# Designing a minibinder against a Novosphingobium transcriptional family protein

The target is a transcriptional family protein from Novosphingobium sp. Rr 2-17.

Target sequence: MVVPLEVTTLIGRLSARATNEAQSSVISDLGANEVDILAALASRGAPFRAKPSEVAGWSGVTGAAITARVDRLEARGLVERIIDSEDRRIRWISLTSAGIDLLRSQALALTERPLFADIQKLTKKESAALCAILRKLV

Starting binder sequence: DDEDFIELTEEERAELYKDGNSEIASMLPLLYDDELEKLLKKYEEKVEEAKKQGKEPDDSVLNALKKIRRYREIKKKARQ

Structure prediction before any mutation:
């Protein structure tokens, strides 16, 4: 009982710290899974696109859940759906210019945040373990 | 704008993504040249500062620097 309460309190403190260090932005309205989709698209390099099945694979969720998340991102103008010019059965999910700009500005600001710097001080083993634990909780 | 962005092979993407620092790997393809050079200098300075203090640089800082340098190399080759 005490350990779960302490963990919950520490997570709350880290969340508040992350929020306080973040600039007010559109990204604050996005869920972690939606941000992960944007980052994964960016990581592919130009033209920053992927098939819905690839996005589902990265996220480990159902196609219906991916559709809803992509709908939200599209409604915000951060991604768009594009029909492949050579095979009209293929639909790409692609970053828009606005999505690229948002990610770039947030990524550059991230490296200036004190919490980011403190996380970089963790050992490789500590970082891997922390990430694995947090993935179980989200 | 678009001219500063390059395509990555699956092998290049996997190389940049392995061994942690996925946020660094994700941001590199989005950076303009001047932003990439500023980031490179920032991480080089972190390493130099640690050495001046007689300390080993943090492993994640060294890993990030290697990824930044590798991406810069990939970008140069793509534009030759």
């Amino acid at each position: 009982m005490v350990v779960p309460l302490e963990v919950t309190t520490l997570i709350g403190r880290l969340s508040a710290r992350a929020t306080n260090e973040a600039q007010s932005s559109v990204i604050s309205d996005l869920g972690a899974n939606e941000v992960d989709i944007l980052a994964a698209l960016a990581s592919r390099g130009a033209p920053f696109r992927a098939k819905p099945s690839e996005v589902a694979g990265w996220s480990g969720v159902t196609g219906a859940a991916i559709t809803a998340r992509v709908d939200r991102l599209e409604a915000r103008g951060l991604v768009e759906r594009i029909i492949d010019s050579e095979d009209r059965r293929i639909r790409w999910i692609s970053l828009t210019s606005a999505g690229i700009d948002l990610l770039r500005s947030q990524a550059l600001a991230l490296t200036e945040r004190p919490l980011f710097a403190d996380i970089q001080k963790l050992t490789k083993k500590e970082s891997a373990a922390l990430c694995a634990i947090l993935r179980k909780l989200v | 704008d678009d001219e500063d962005f390059i395509e990555l092979t699956e092998e290049e993407r996997a190389e940049l993504y392995k061994d942690g620092n996925s946020e660094i790997a994700s941001m590199l393809p989005l950076l303009y040249d001047d932003e990439l050079e500023k980031l490179l200098k920032k991480y080089e300075e972190k390493v130099e500062e640690a050495k001046k203090q007689g300390k080993e640089p943090d492993d994640s800082v060294l890993n990030a620097l290697k990824k930044i340098r590798r991406y810069r190399e990939i970008k140069k080759k793509a534009r030759q």

Every structure and binding outcome here is a computer prediction, with no laboratory measurement behind it.

## 1. Binder positions 35 and 60

What happens when p.Glu35Trp and p.Ser60Tyr add aromatic bulk to the starting design?

Result: Predicted affinity falls, and the candidate cannot be placed reliably. In the starting design, Glu35 forms a salt bridge with target Arg104, and Ser60 hydrogen-bonds to the backbone of target Gln120. Lost charge pairing or crowding could be responsible.

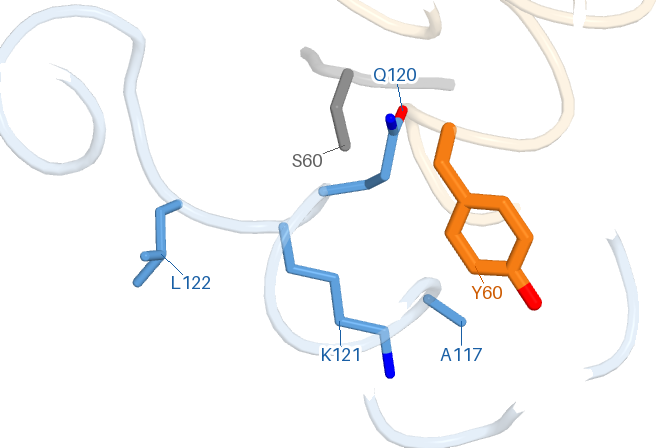
The p.Ser60Tyr site near target Ala117, Gln120 and Lys121, with the old side chain gray, the new one orange and target residues blue. Throughout, dashed lines are the polar contacts of just the one model drawn; some don't hold up in repeat predictions, and the text doesn't count them.

## 2. Binder position 7

How does the charge reversal p.Glu7Arg fare in the opening loop?

Result: Predicted affinity rises, making this the current lead. Glu7 only grazes target Ala46, whereas arginine lies against target Arg44, Ala46 and Pro47 and hydrogen-bonds to the backbone of Gly45 and Arg49. Binder Leu8 also gains backbone hydrogen bonding with target Arg44. These gains apparently outweigh having two positive charges close together.

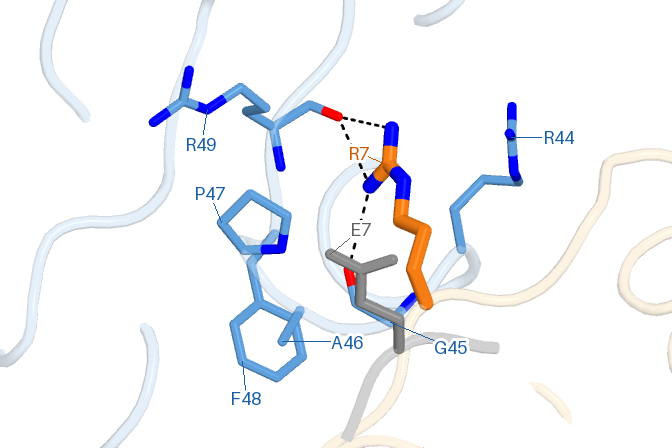
The p.Glu7Arg mutation beside target residues Arg44 through Arg49.

## 3. Binder positions 35 and 59

Does side-chain length matter when p.Glu35Asp and p.Asp59Glu preserve charge?

Result: The modelled interface improves, and both mutations are kept. Asp35 holds the salt bridge to target Arg104 but leaves Leu108. Position 59 trades a salt bridge with target Lys124 for a hydrogen bond to its backbone. Binder Met27, Leu30 and Leu31 gain packing while Arg7 loses its hydrogen bonds, so the benefit may come from a subtle reseating.

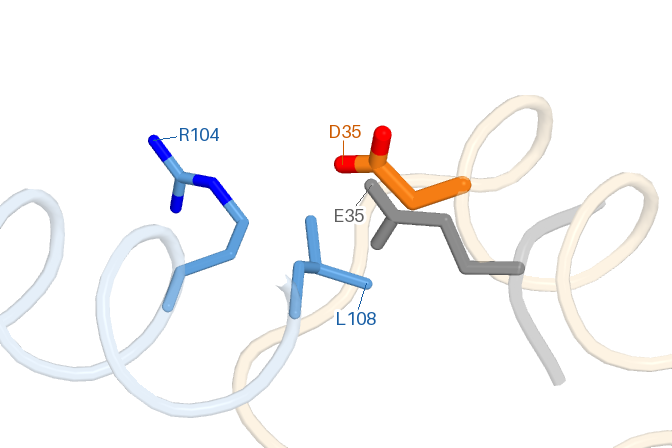
The p.Glu35Asp mutation with target Arg104 and Leu108.

## 4. Binder positions 10 and 29

What follows from combining p.Glu10Leu with p.Pro29Ser?

Result: Predicted affinity drops sharply, leaving no dependable model of the complex. Leucine cannot reproduce the salt bridge from Glu10 to target Arg44. Pro29 only brushes the target around Ser43, but its rigid ring may shape the binder's second helix. Either loss could matter.

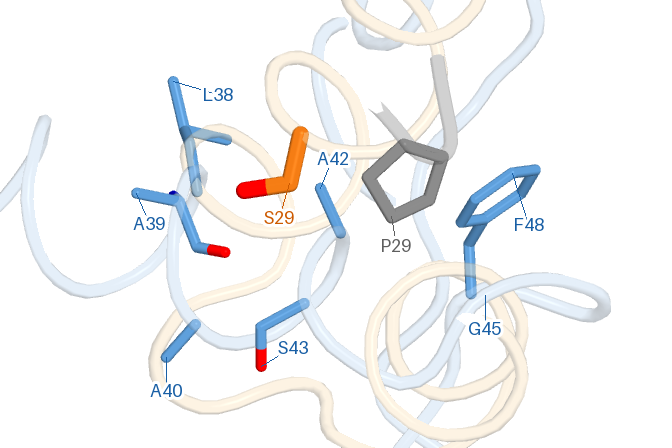
The p.Pro29Ser variant laid onto the earlier design's pose, near target Ala42, Ser43, Gly45 and Phe48.

## 5. Binder positions 7 and 8

How does the opening loop respond to p.Arg7Gln and p.Leu8Phe?

Result: The candidate is far less likely to bind, by the model, and its position is uncertain. Arg7 makes only glancing contact in the current lead, but Leu8 packs against target Arg44 and shares a backbone hydrogen bond with it. A broad ring might disturb that pairing, though the glutamine's effect cannot be separated out.

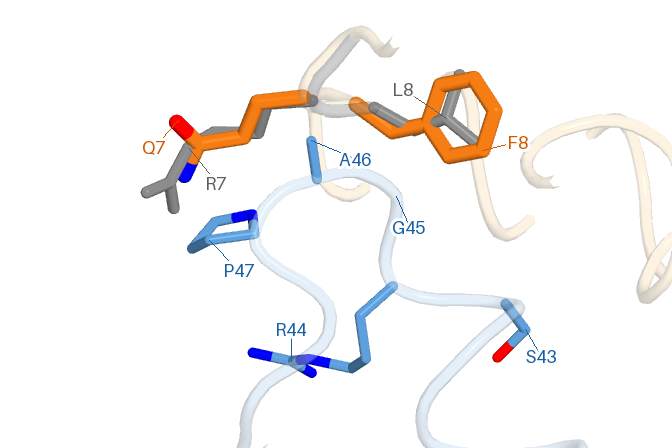
The p.Arg7Gln and p.Leu8Phe mutations beside target Ser43 through Pro47.

## 6. Binder positions 7 and 29

What if p.Arg7Pro adds one proline while p.Pro29Ile removes another?

Result: Predicted affinity is much lower, and no convincing arrangement emerges. Both original residues sit lightly against the target near Gly45, so direct contacts explain little. Proline restricts the backbone, and adding or removing one may misalign neighbouring binder residues.

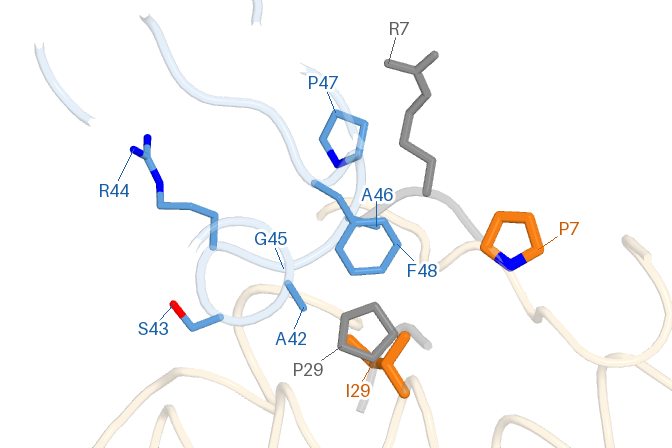
The p.Arg7Pro and p.Pro29Ile mutations along target Ala42 through Phe48.

## 7. Binder position 64

What does p.Ala64Pro do in the fourth helix?

Result: The modelled interface deteriorates. Both side chains merely skim target Gln120, yet binder Leu8 loses its hold on target Arg44, and binder Asp58 leaves target Lys121. Proline cannot donate a helical hydrogen bond, so it may distort the helix and shift distant contacts.

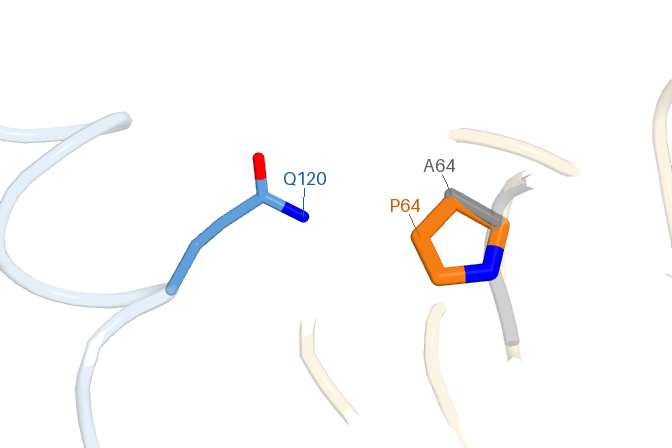
The p.Ala64Pro mutation near target Gln120.

## 8. Binder positions 3 and 46

Do the conservative mutations p.Glu3Asp and p.Lys46Arg make a difference?

Result: Predicted affinity increases, and this becomes the current lead. Position 3 has no lasting target contact either way. Lys46 hardly reaches target Gln120, while Arg46 hydrogen-bonds to it, packs against target Ala117 and bonds to that residue's backbone. Arginine's longer reach and extra donors offer a plausible explanation, although it is not tested alone and binder Lys42 and Ser60 lose hydrogen bonds.

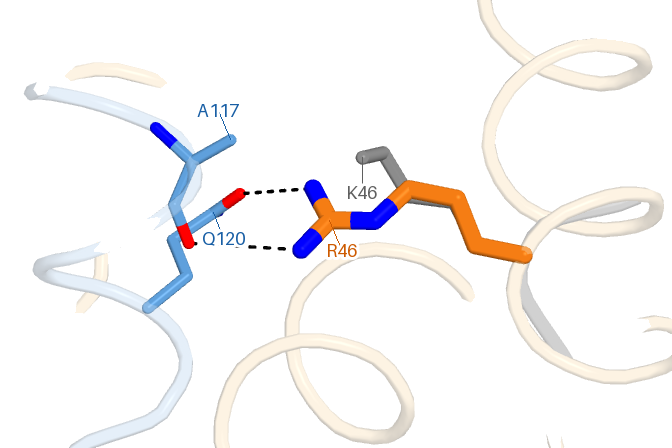
The p.Lys46Arg mutation with target Ala117 and Gln120.

## 9. Binder positions 32 and 64

What comes of pairing p.Tyr32Lys with p.Ala64Leu?

Result: By the model, the candidate is more likely to bind, and both mutations carry forward. Lys32 packs against target Arg104 as tyrosine does, despite their like charges, and Leu64 remains marginal to target Gln120. Elsewhere, binder Arg13 gains a hydrogen bond to the backbone of target Arg44 as binder Arg7 withdraws. Contacts at the mutated sites do not explain the gain.

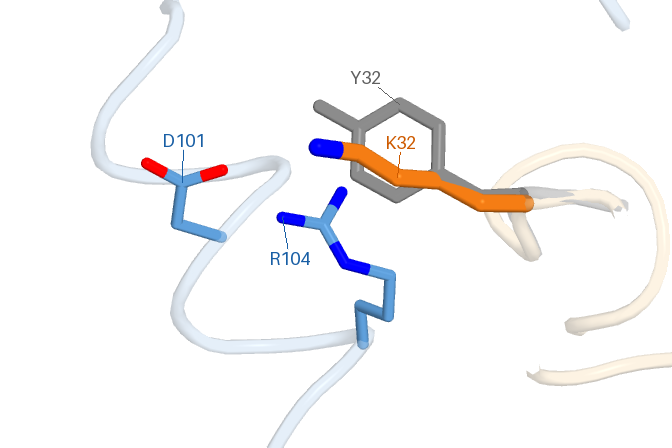
The p.Tyr32Lys mutation near target Asp101 and Arg104.

## 10. Binder positions 17 and 43

What is the effect of removing two hydroxyl groups with p.Tyr17Phe and p.Tyr43Phe?

Result: Predicted affinity falls steeply. Phe17 still rests against target Ser43 but cannot hydrogen-bond to its backbone. Tyr43 packs against and hydrogen-bonds to target Gln120, whereas Phe43 contacts target Thr111 instead. One or both hydroxyls probably help anchor the binder.

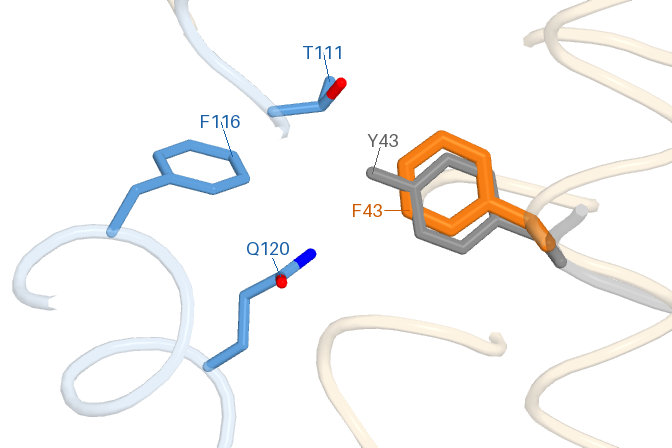
The p.Tyr43Phe mutation among target Thr111, Phe116 and Gln120.

## 11. Binder position 30

What happens when p.Leu30Glu puts a charge in the second helix?

Result: Predicted affinity decreases greatly, and the model finds no trustworthy placement. Leu30 sits in a hydrophobic pocket formed by target Ala42, Phe48, Ile100 and Leu103. Burying a carboxylate there would mean stripping away its water with little in return.

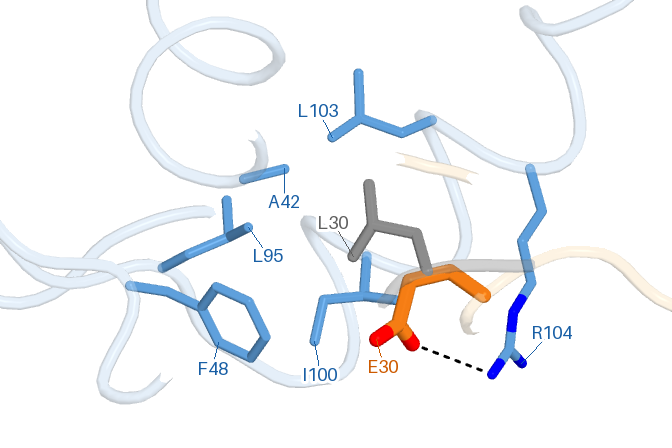
The p.Leu30Glu mutation among target Ala42, Phe48, Ile100 and Leu103.

## 12. Binder positions 39 and 42

How do p.Leu39Ile and p.Lys42Ile fare in the third helix?

Result: Predicted affinity is lower. Ile39 keeps contact with target Leu108 and Thr111 and adds Ala107. Ile42 still touches target Thr111 but lacks lysine's hydrogen bond to that backbone and its salt bridge to target Glu112. Losing these polar links is a likely cause, though binder Tyr17 and Ile24 also lose contacts.

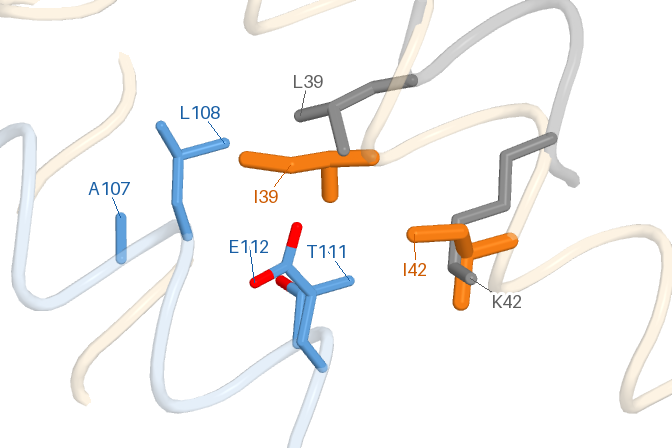
The p.Leu39Ile and p.Lys42Ile mutations with target Ala107, Leu108, Thr111 and Glu112.

## 13. Binder position 27

What does the polar substitution p.Met27Gln do?

Result: Predicted affinity is about the same, and the current lead stays. Met27 contacts target Ala39, Leu103 and Ala107, while glutamine keeps only Ala107. Binder Ser26, Pro29 and Leu30 gain packing as Glu23 and Ile24 lose some, so the changes may cancel out.

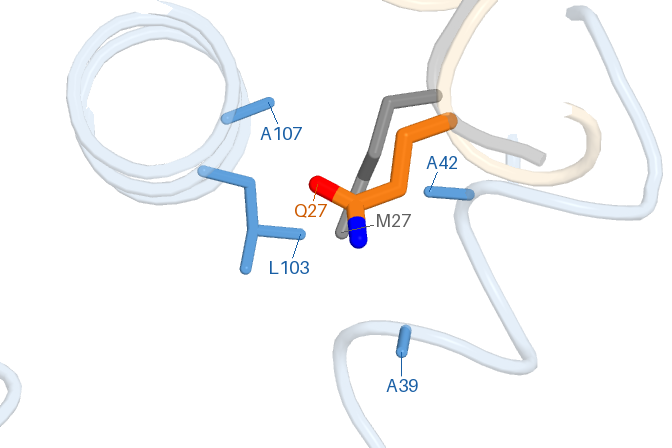
The p.Met27Gln mutation near target Ala39, Leu103 and Ala107.

## 14. Binder position 30

How does the pocket respond to a larger hydrophobic residue, p.Leu30Phe?

Result: The modelled interface deteriorates severely. Phenylalanine retains leucine's partners and adds target Arg104, but binder Ile6, Leu8 and Arg13 lose contacts with target Ala46, Gly45 and Arg44, respectively. The ring may push the binder away from this target loop. Together with the glutamate outcome, this suggests that both size and hydrophobicity count.

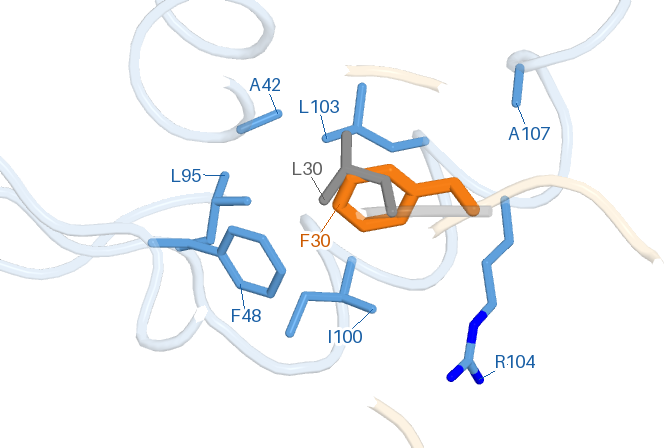
The p.Leu30Phe mutation among target Ala42, Phe48, Ile100, Leu103 and Arg104.

## 15. Binder position 6

Does exchanging isomers with p.Ile6Leu matter?

Result: This candidate is much less likely to bind, by the model, which cannot settle on a complex. Ile6 makes a backbone hydrogen bond with target Ala46. Leucine could do so too, so contacts alone offer no explanation. Isoleucine's branching near the backbone may favor the extended shape this pairing needs.

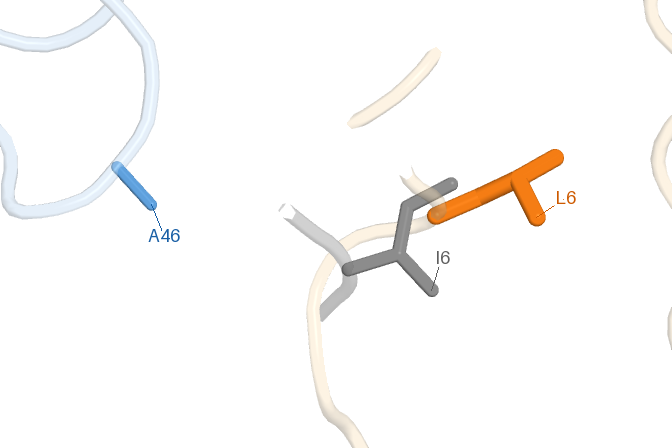
The p.Ile6Leu mutation beside target Ala46.

## 16. Binder position 8

What does p.Leu8Asn change in the opening loop?

Result: Predicted affinity falls a long way. Leu8 packs against target Gly45, whereas asparagine only grazes that region. Binder Tyr17 and Arg46 also lose hydrogen bonds to the backbone of target Ser43 and Ala117, respectively. Leucine's nonpolar shape may help seat the whole binder.

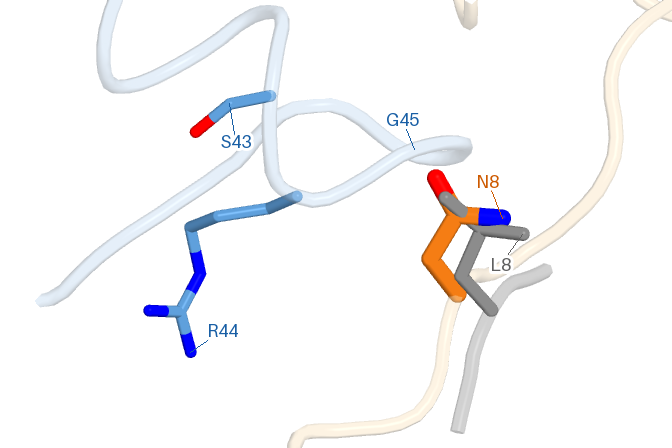
The p.Leu8Asn mutation beside target Ser43, Arg44 and Gly45.

## What the predictions favor

Candidate 9 is the best design overall, with a confidently modelled interface and far higher predicted affinity than the start. It carries p.Glu3Asp, p.Glu7Arg, p.Tyr32Lys, p.Glu35Asp, p.Lys46Arg, p.Asp59Glu and p.Ala64Leu.

Final binder sequence: DDDDFIRLTEEERAELYKDGNSEIASMLPLLKDDDLEKLLKKYEERVEEAKKQGKEPDESVLNLLKKIRRYREIKKKARQ

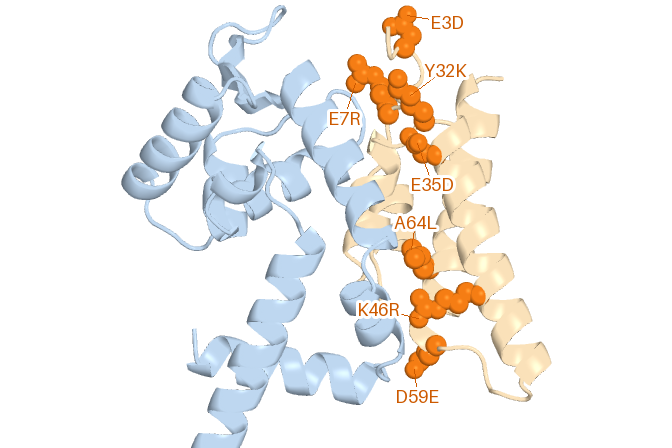
The final complex, with the target pale blue, the binder pale orange and side chains that differ from the start as orange spheres.

The predictions favor leucine at binder position 30, filling the pocket of target Ala42, Phe48, Ile100 and Leu103. Binder Phe5, Ile24, Leu31 and Leu39 extend the nonpolar packing, while position 27 tolerates glutamine. Along target Arg44 to Ala46, the model prefers binder Ile6 and Leu8, and arginine over glutamate at position 7.

Polar anchors appear to complete the fit: binder Tyr17 to target Ser43, binder Lys42 to target Thr111 and Glu112, and binder Tyr43 and Arg46 to target Gln120. Their individual contributions remain uncertain because each is tested alongside another mutation.

The predictions argue against glutamate or phenylalanine at binder position 30, leucine at 6, asparagine at 8, proline at 64 and removing the hydroxyls of both Tyr17 and Tyr43. Replacing Pro29 or putting aromatics at 35 and 60 also looks risky, on evidence from paired mutations only.